Substitutions in a Nanobody Designed Against Toxin CcdB

An isoleucine on a strand of the toxin CcdB from Alphaproteobacteria offered a hydrophobic foothold amid charged side chains, and a designed nanobody was modelled against it. Every structure and effect described here was computed rather than measured, and remains a plausible but untested prediction.

Target sequence: MARFDVYRDPRGSENLLLDVQADLLDQFDTRVAVPLLPHQPATAPVKRLNPVFIIDERRYVMHTQLMLAVPAGVLKVRVANLALHRDEITAALDLLFQGF

Starting nanobody sequence: QVQLVETGGGLVQPGGSLKLSCAASGSISSLYIMGWYRQAPGKQRELVATMDTFGNIASEDSVKGRFTISRDNAKNTVYLQMNSLKPEDTAVYYCNAMESASDPEEYWGQGTQVTVSS

A model of the two together, with the target as the first chain:
Amino acid sequence: MARFDVYRDPRGSENLLLDVQADLLDQFDTRVAVPLLPHQPATAPVKRLNPVFIIDERRYVMHTQLMLAVPAGVLKVRVANLALHRDEITAALDLLFQGF
Amino acid sequence: QVQLVETGGGLVQPGGSLKLSCAASGSISSLYIMGWYRQAPGKQRELVATMDTFGNIASEDSVKGRFTISRDNAKNTVYLQMNSLKPEDTAVYYCNAMESASDPEEYWGQGTQVTVSS
Repeated sequence: MARFDVYRDPRGSENLLLDVQADLLDQFDTRVAVPLLPHQPATAPVKRLNPVFIIDERRYVMHTQLMLAVPAGVLKVRVANLALHRDEITAALDLLFQGF
Repeated sequence: QVQLVETGGGLVQPGGSLKLSCAASGSISSLYIMGWYRQAPGKQRELVATMDTFGNIASEDSVKGRFTISRDNAKNTVYLQMNSLKPEDTAVYYCNAMESASDPEEYWGQGTQVTVSS
């Protein structure tokens, strides 16, 4: 389990979960995750807050503002790692918490 | 402003091939996602294939194995090689681009007609 790993939603939806918790903090029973939702053409992602990624042949939007804690044990099926998008993910988190 | 210009559309018989090209111009440094959508009469615009700068592809299941997307990032140009064309592939094909992952504003070309008919 590593930062920026992407998991299938344990509830079986089409959404994915992006692990944004630092690896140093892996001793807890929970992980802080951000939902990735399939991109809907009619929905406009918010600049910097909601970056767009292609994962497993599909477009997803990172809904940073819907961040949640999940039990670590439910994160079972890893489908990708978004470390190549570290700067975009970090900028989205900074916007959420710092407001710039 | 990004401007997208499609070429390569036309009339082709079933089983034939076409290659579409789309060149981007204007005030741009690079494009994160480039690709193709299509719209048949009376239907909604649908994804055909898009590719990001890392080579990740999103594509419609009905075209997998028949259509191949490729890019020349130095020329800001995306291509769609369409093989084994069927009448149901008849549509206006639109070039699409997104400048960056963090700025998901999308740009659209004017479209090029592809007609697959005997």

Residues were numbered sequentially along each chain, not by an antibody scheme. In the starting design, the binder's Ile33, Asp52, Asn56 and Ala58 gathered around that isoleucine, target Ile54. Binder Tyr32 and Ala101 hydrogen-bonded to the backbone of target Val52, and binder Ser102 to that of target Arg48. Salt bridges joined the binder's Lys64, Asp103 and Glu106 to the target's Glu57, Lys47 and Arg59, respectively. All substitutions were in the binder, and each mutant was built from and compared with the current lead, initially the starting design.

Ile57Phe in CDR2 with Glu106Tyr in CDR3 seemed to diminish predicted affinity. The phenylalanine packed against target Glu57, which the isoleucine had only grazed. The neutral tyrosine, however, offered target Arg59 a hydrogen bond in place of a salt bridge, and some binder packing on target Ile54 and Val52 disappeared. Either loss could have outweighed the gain.

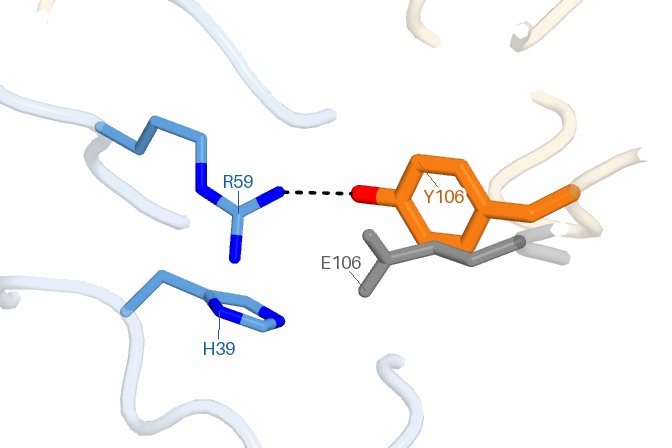
Glu106Tyr near target His39 and Arg59, with the old side chain gray, the new one orange and target residues blue. Each close-up shows one of several predicted models, with close polar atoms joined by dashes; only those that persist from model to model count as bonds in the text.

When Tyr32Phe in CDR1 and Asn96Arg in CDR3 were made, binding was predicted to be much poorer. The model could not place this mutant reliably. Phenylalanine lacks the hydroxyl that had bonded to the backbone of target Val52, while arginine put a positive charge where the asparagine had brushed target Arg59. Both were plausible liabilities.

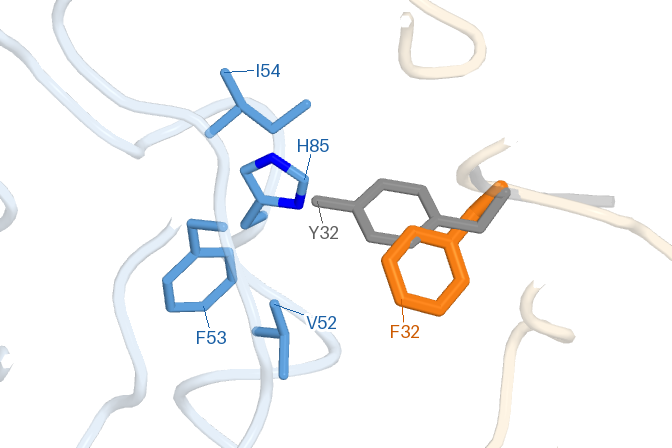
Tyr32Phe laid onto the lead's pose, near target Val52, Phe53, Ile54 and His85.

Thr50Leu and Met51Lys, applied together to CDR2, yielded a tighter predicted binder, which became the current lead. The threonine had scarcely reached the target, whereas the leucine packed against target Arg59, whose long aliphatic stem can suit a hydrophobic partner. Binder residue 51 only grazed target Ile54 before and after, and binder Ala58 lost its packing there. The leucine offered the more visible explanation, but neither substitution was tested alone.

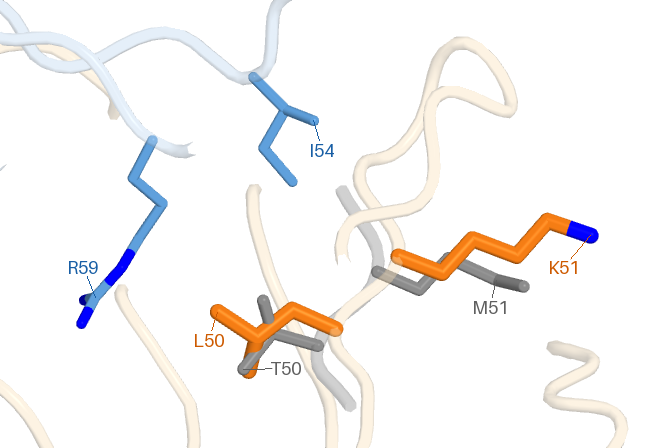
Thr50Leu and Met51Lys beside target Ile54 and Arg59.

The Tyr32Gly and Asp52Thr substitutions sharply reduced expected affinity, leaving no trustworthy model of the complex. Glycine removed both the hydroxyl that bonded to target Val52 and the ring that rested on target His85. The CDR2 aspartate barely met target Ile54 in this lead, although its replacement might still have disturbed the loop.

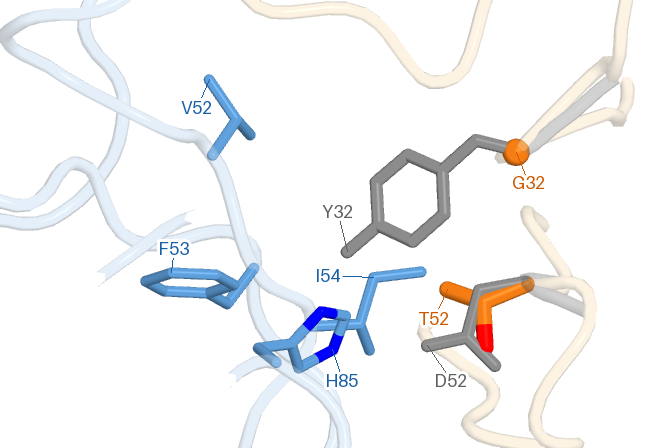
Tyr32Gly and Asp52Thr laid onto the lead's pose, near target Val52, Phe53, Ile54 and His85.

The computed outcome of Ala101Leu with Pro104Lys, both in CDR3, was strongly negative for binding. No dependable pose emerged. The alanine had lain against target Phe53 while bonding to the Val52 backbone, a close approach that may have left little room for leucine. Lysine replaced a rigid proline that had packed on target Pro45 and Lys47, and brought a like charge toward the latter.

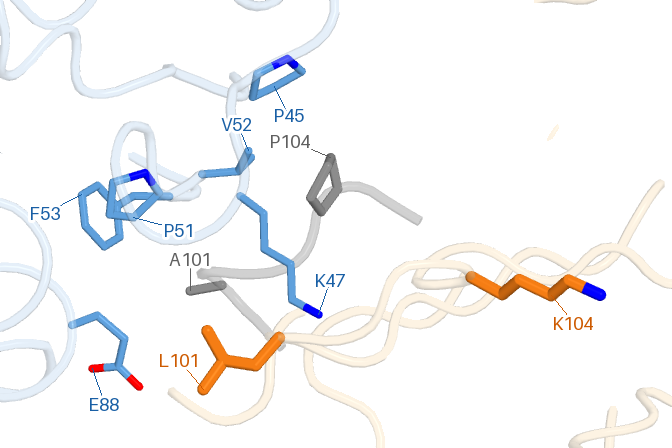
Ala101Leu and Pro104Lys laid onto the lead's pose, near target Pro45, Lys47, Val52 and Phe53.

Leu50Val with Ser102Arg appeared to weaken modelled affinity. The shorter valine still packed on target Arg59. The arginine kept the serine's backbone bond to target Arg48 and added packing on Arg48 and Ala91, while binder Pro104 shifted from target Lys47 toward Val52. The contacts did not clearly explain the decline, though placing one arginine against another may have carried a cost.

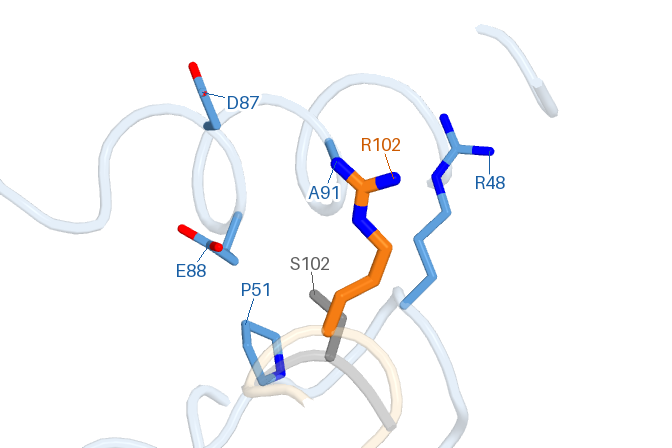
Ser102Arg among target Arg48, Asp87, Glu88 and Ala91.

With Ala101Arg and Ser102Trp in place, binding was expected to be far poorer. The arginine formed a salt bridge with target Glu88 and hydrogen bonds to His85 and the Leu84 backbone. The tryptophan kept its backbone bond and spread over target Asp87, Glu88 and Ala91. Yet the alanine's backbone bond to target Val52 and packing on Phe53 were gone, suggesting that new side-chain contacts were a poor exchange for a closely seated loop.

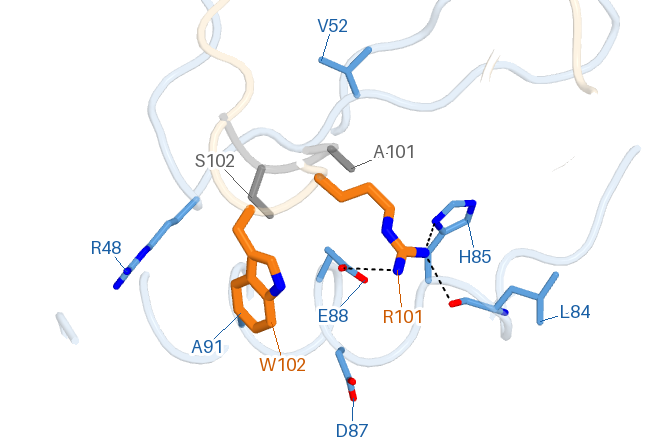
Ala101Arg and Ser102Trp near target Arg48, Val52, Leu84, His85 and Glu88.

Asp52Gln and Ser102Pro gave a much looser predicted binder, for which no convincing pose was found. The serine had bonded to target Arg48 through its main chain. Proline restricts backbone geometry and has no amide hydrogen, so it may have disrupted that pairing. Glutamine also lengthened and neutralized a side chain at the fringe of target Ile54.

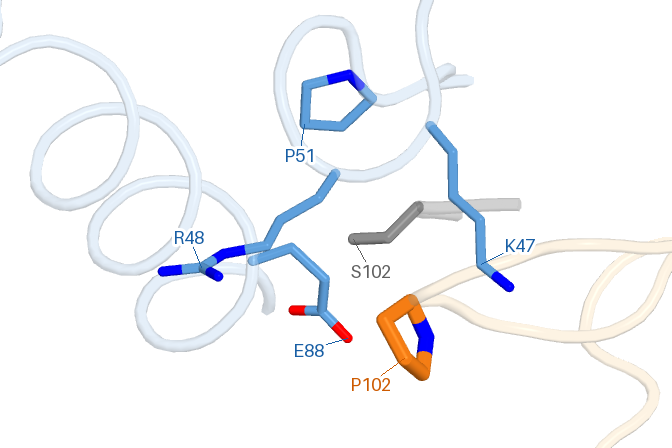
Ser102Pro laid onto the lead's pose, near target Lys47, Arg48, Pro51 and Glu88.

The Tyr32Phe and Ile57Tyr substitutions lowered predicted affinity. Phenylalanine preserved the packing on target His85 but lost the hydrogen bond to the Val52 backbone. The new CDR2 tyrosine both packed on and hydrogen-bonded to target Glu57, where isoleucine had made only glancing contact. That gain apparently did not repay the missing hydroxyl.

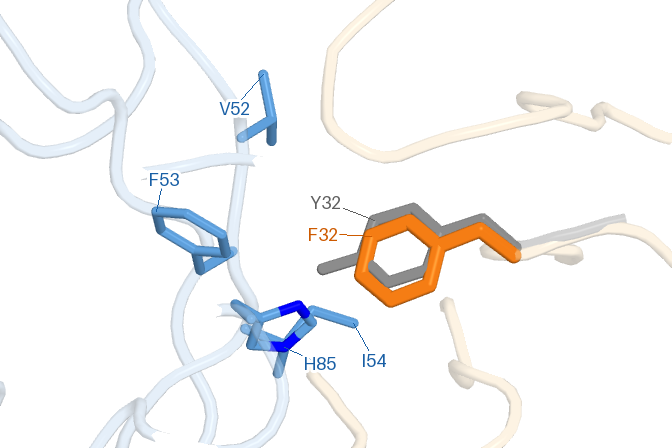
Tyr32Phe beside target Val52, Phe53, Ile54 and His85.

Tyr32Phe paired with Ile57Glu was computed to be strongly unfavorable for binding. The same hydrogen bond was lost, and the glutamate only skimmed target Ile54, Glu57 and Arg58. Since this mutant differed from the preceding one only at binder position 57, glutamate seemed to suit that position less than tyrosine, perhaps because it brought negative charge near target Glu57.

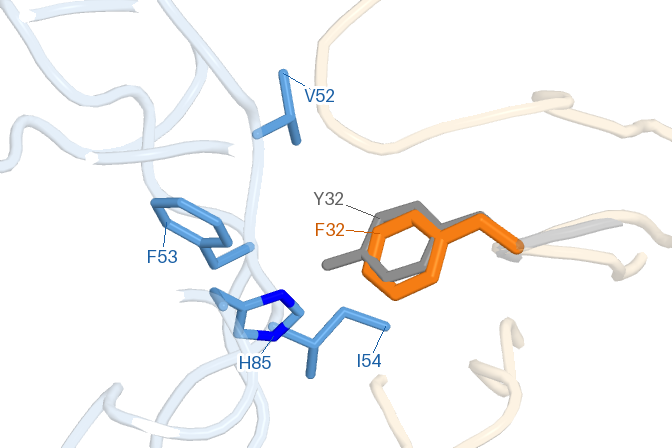
Tyr32Phe with target Val52, Phe53, Ile54 and His85 around it.

Tyr32Trp with Asp103Asn seemed to cut predicted affinity severely. The larger ring packed on target Val52, Phe53 and His85 but did not reproduce the tyrosine's hydrogen bond. In CDR3, asparagine still lay against target Lys47 but lacked the charge for a salt bridge. Broader packing apparently could not replace these polar interactions.

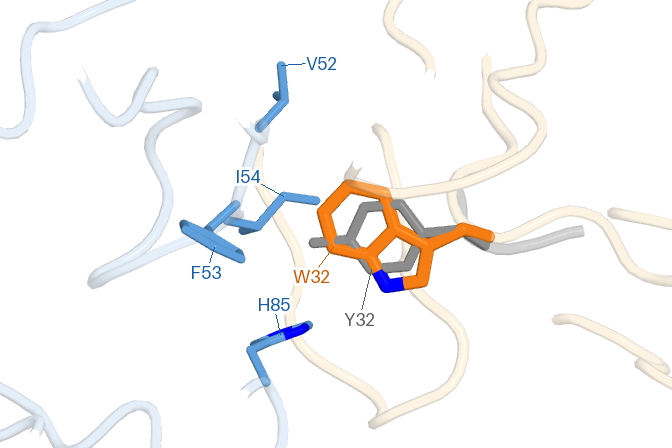
Tyr32Trp against target Val52, Phe53, Ile54 and His85.

When Asp52Glu and Pro104Leu were introduced, the model anticipated much weaker binding. The longer glutamate packed on target Ile54 and bonded to its backbone. The leucine kept the proline's contacts with target Pro45 and Lys47 and also reached Val52, which binder Met98 no longer packed against. These contacts did little to explain so large a decline, although losing the proline may have loosened CDR3.

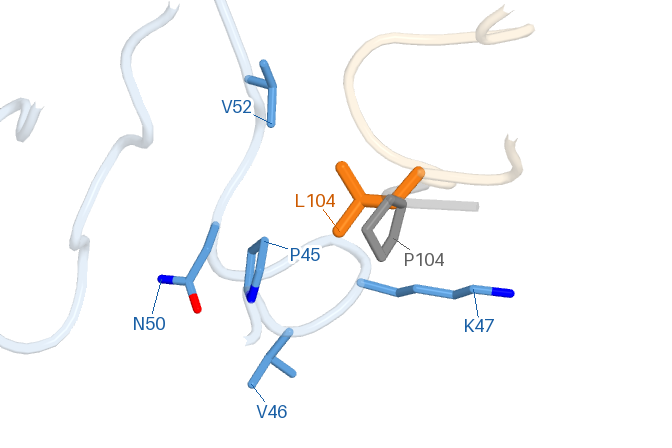
Pro104Leu near target Pro45, Lys47 and Val52.

Asn56Thr and Ser102Trp, applied to the current lead, produced a far looser computed binder. The CDR2 threonine packed on target Ile54 as the asparagine had. The tryptophan retained the backbone bond to target Arg48 and added packing on Glu88 and Ala91. No lost contact accounted for the result, but a bulky ring against the target's helix may have strained the loop.

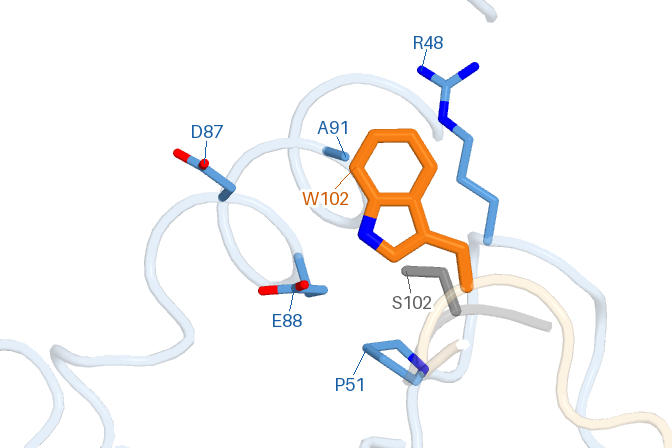
Ser102Trp near target Arg48, Asp87, Glu88 and Ala91.

The Phe54Trp and Pro104Gly substitutions reduced modelled affinity. In CDR2, tryptophan kept the phenylalanine's packing on target Leu84 but not on His85. Glycine gave up the proline's packing on target Pro45 and Lys47, and neighboring binder Asp103 lost its salt bridge to Lys47, despite new CDR3 contacts with target Glu88. The proline may have helped to hold that aspartate in position.

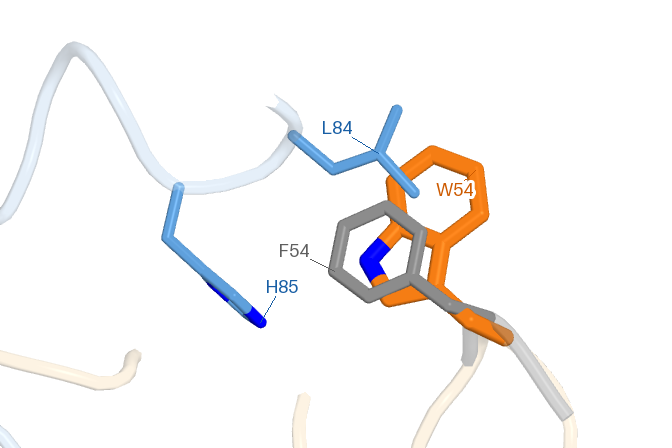
Phe54Trp beside target Leu84 and His85.

For Phe54Leu with Asp103Arg, the computed effect on binding was heavily negative. Leucine still packed on target Leu84 and His85. The arginine, however, turned a salt bridge with target Lys47 into a close meeting of positive charges. Repulsion was the readier explanation, though a cost from losing the aromatic ring could not be excluded.

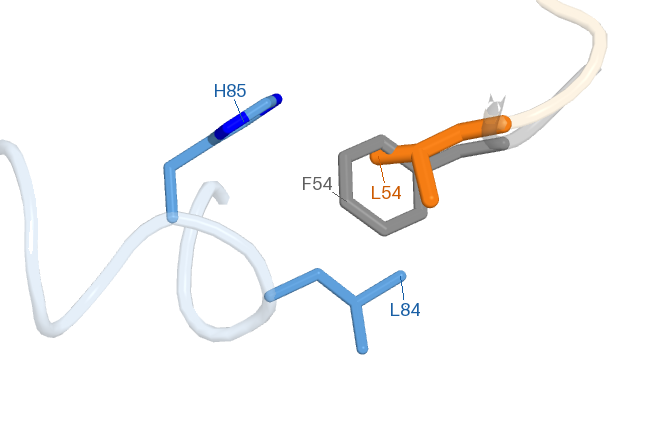
Phe54Leu beside target Leu84 and His85.

Asp52Trp with Asn56Asp appeared to erode predicted affinity greatly, and the complex could not be modelled with confidence. Both positions bordered target Ile54, which the aspartate had grazed and the asparagine had packed against. Tryptophan may have crowded this spot, while the new aspartate placed a charge against a hydrophobic side chain.

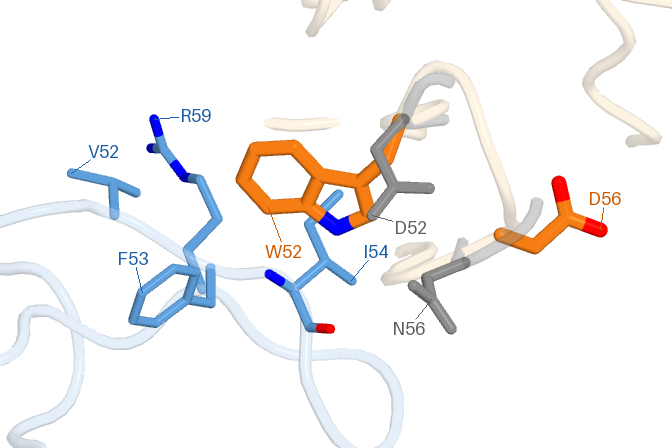
Asp52Trp and Asn56Asp laid onto the lead's pose, near target Val52, Phe53, Ile54 and Arg59.

If Lys51Met and Ser102Trp were made, binding was predicted to be much worse. The restored methionine, like the lysine, hardly touched target Ile54. The tryptophan kept its backbone bond and packed on target Arg48, Glu88 and Ala91. Every mutant carrying Ser102Trp had now fared badly, which cast suspicion on its bulk, although it always had a companion substitution.

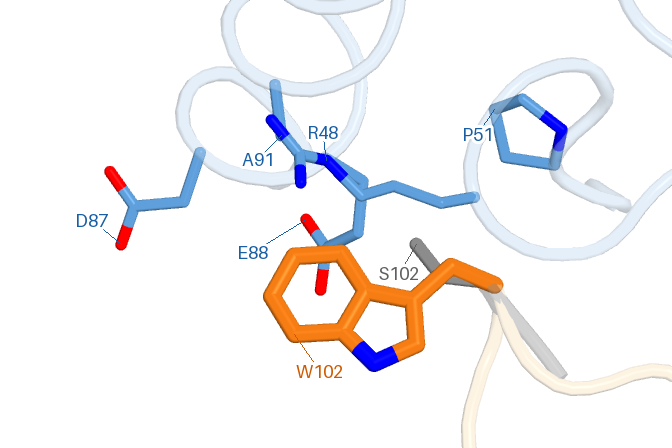
Ser102Trp among target Arg48, Asp87, Glu88 and Ala91.

Ala58Val and Ser59Asn in CDR2 yielded a tighter predicted binder and were carried forward. The alanine had packed only on target Arg58, whereas the branched valine also reached Ile54 and Glu57. The serine had brushed target Glu57, and the asparagine made no consistent contact. Better filling of the space beside target Ile54 was a likely explanation, though the substitutions were not separated.

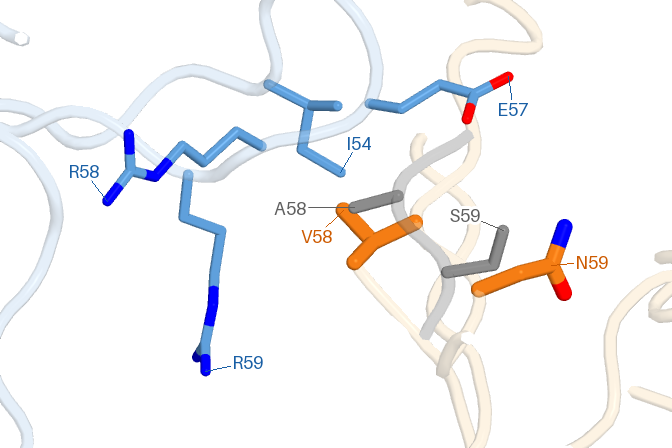
Ala58Val and Ser59Asn near target Ile54, Glu57, Arg58 and Arg59.

This mutant, carrying Thr50Leu, Met51Lys, Ala58Val and Ser59Asn, was the best design overall. Its interface was modelled with confidence, and it was predicted to bind far better than the starting nanobody.

Final nanobody sequence: QVQLVETGGGLVQPGGSLKLSCAASGSISSLYIMGWYRQAPGKQRELVALKDTFGNIVNEDSVKGRFTISRDNAKNTVYLQMNSLKPEDTAVYYCNAMESASDPEEYWGQGTQVTVSS

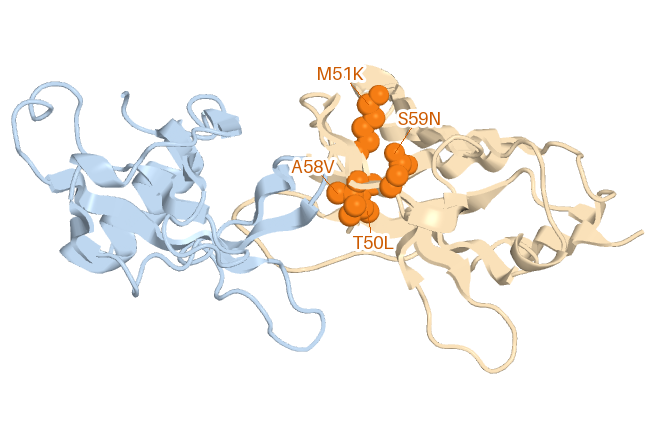
The whole final complex, with the target pale blue, the binder pale orange and side chains that differ from the start as orange spheres.

Taken together, the predictions favored a binder that kept its hydrogen bonds to the target's backbone: tyrosine at position 32 and a small alanine at 101 for target Val52, and a compact serine at 102 for target Arg48. They favored aspartate at binder position 103 opposite target Lys47, supported by proline at 104, and phenylalanine at 54 against target Leu84 and His85. The best design also retained binder Tyr37 bonded to target Arg59 and binder Lys64 paired with target Glu57. The predicted gains came with modestly larger aliphatic side chains in CDR2, leucine at 50 against target Arg59 and valine at 58 against target Ile54, Glu57 and Arg58.

Because substitutions came in pairs, these preferences remained inferences. The predictions argued against removing the hydroxyl of binder Tyr32, replacing binder Asp52, enlarging binder residues 101 and 102, making CDR3 more flexible, and setting like charges beside target Lys47, Glu57 or Arg59. On this surface, they favored filling small gaps along the target's strand while leaving the existing backbone bonds and salt bridges undisturbed.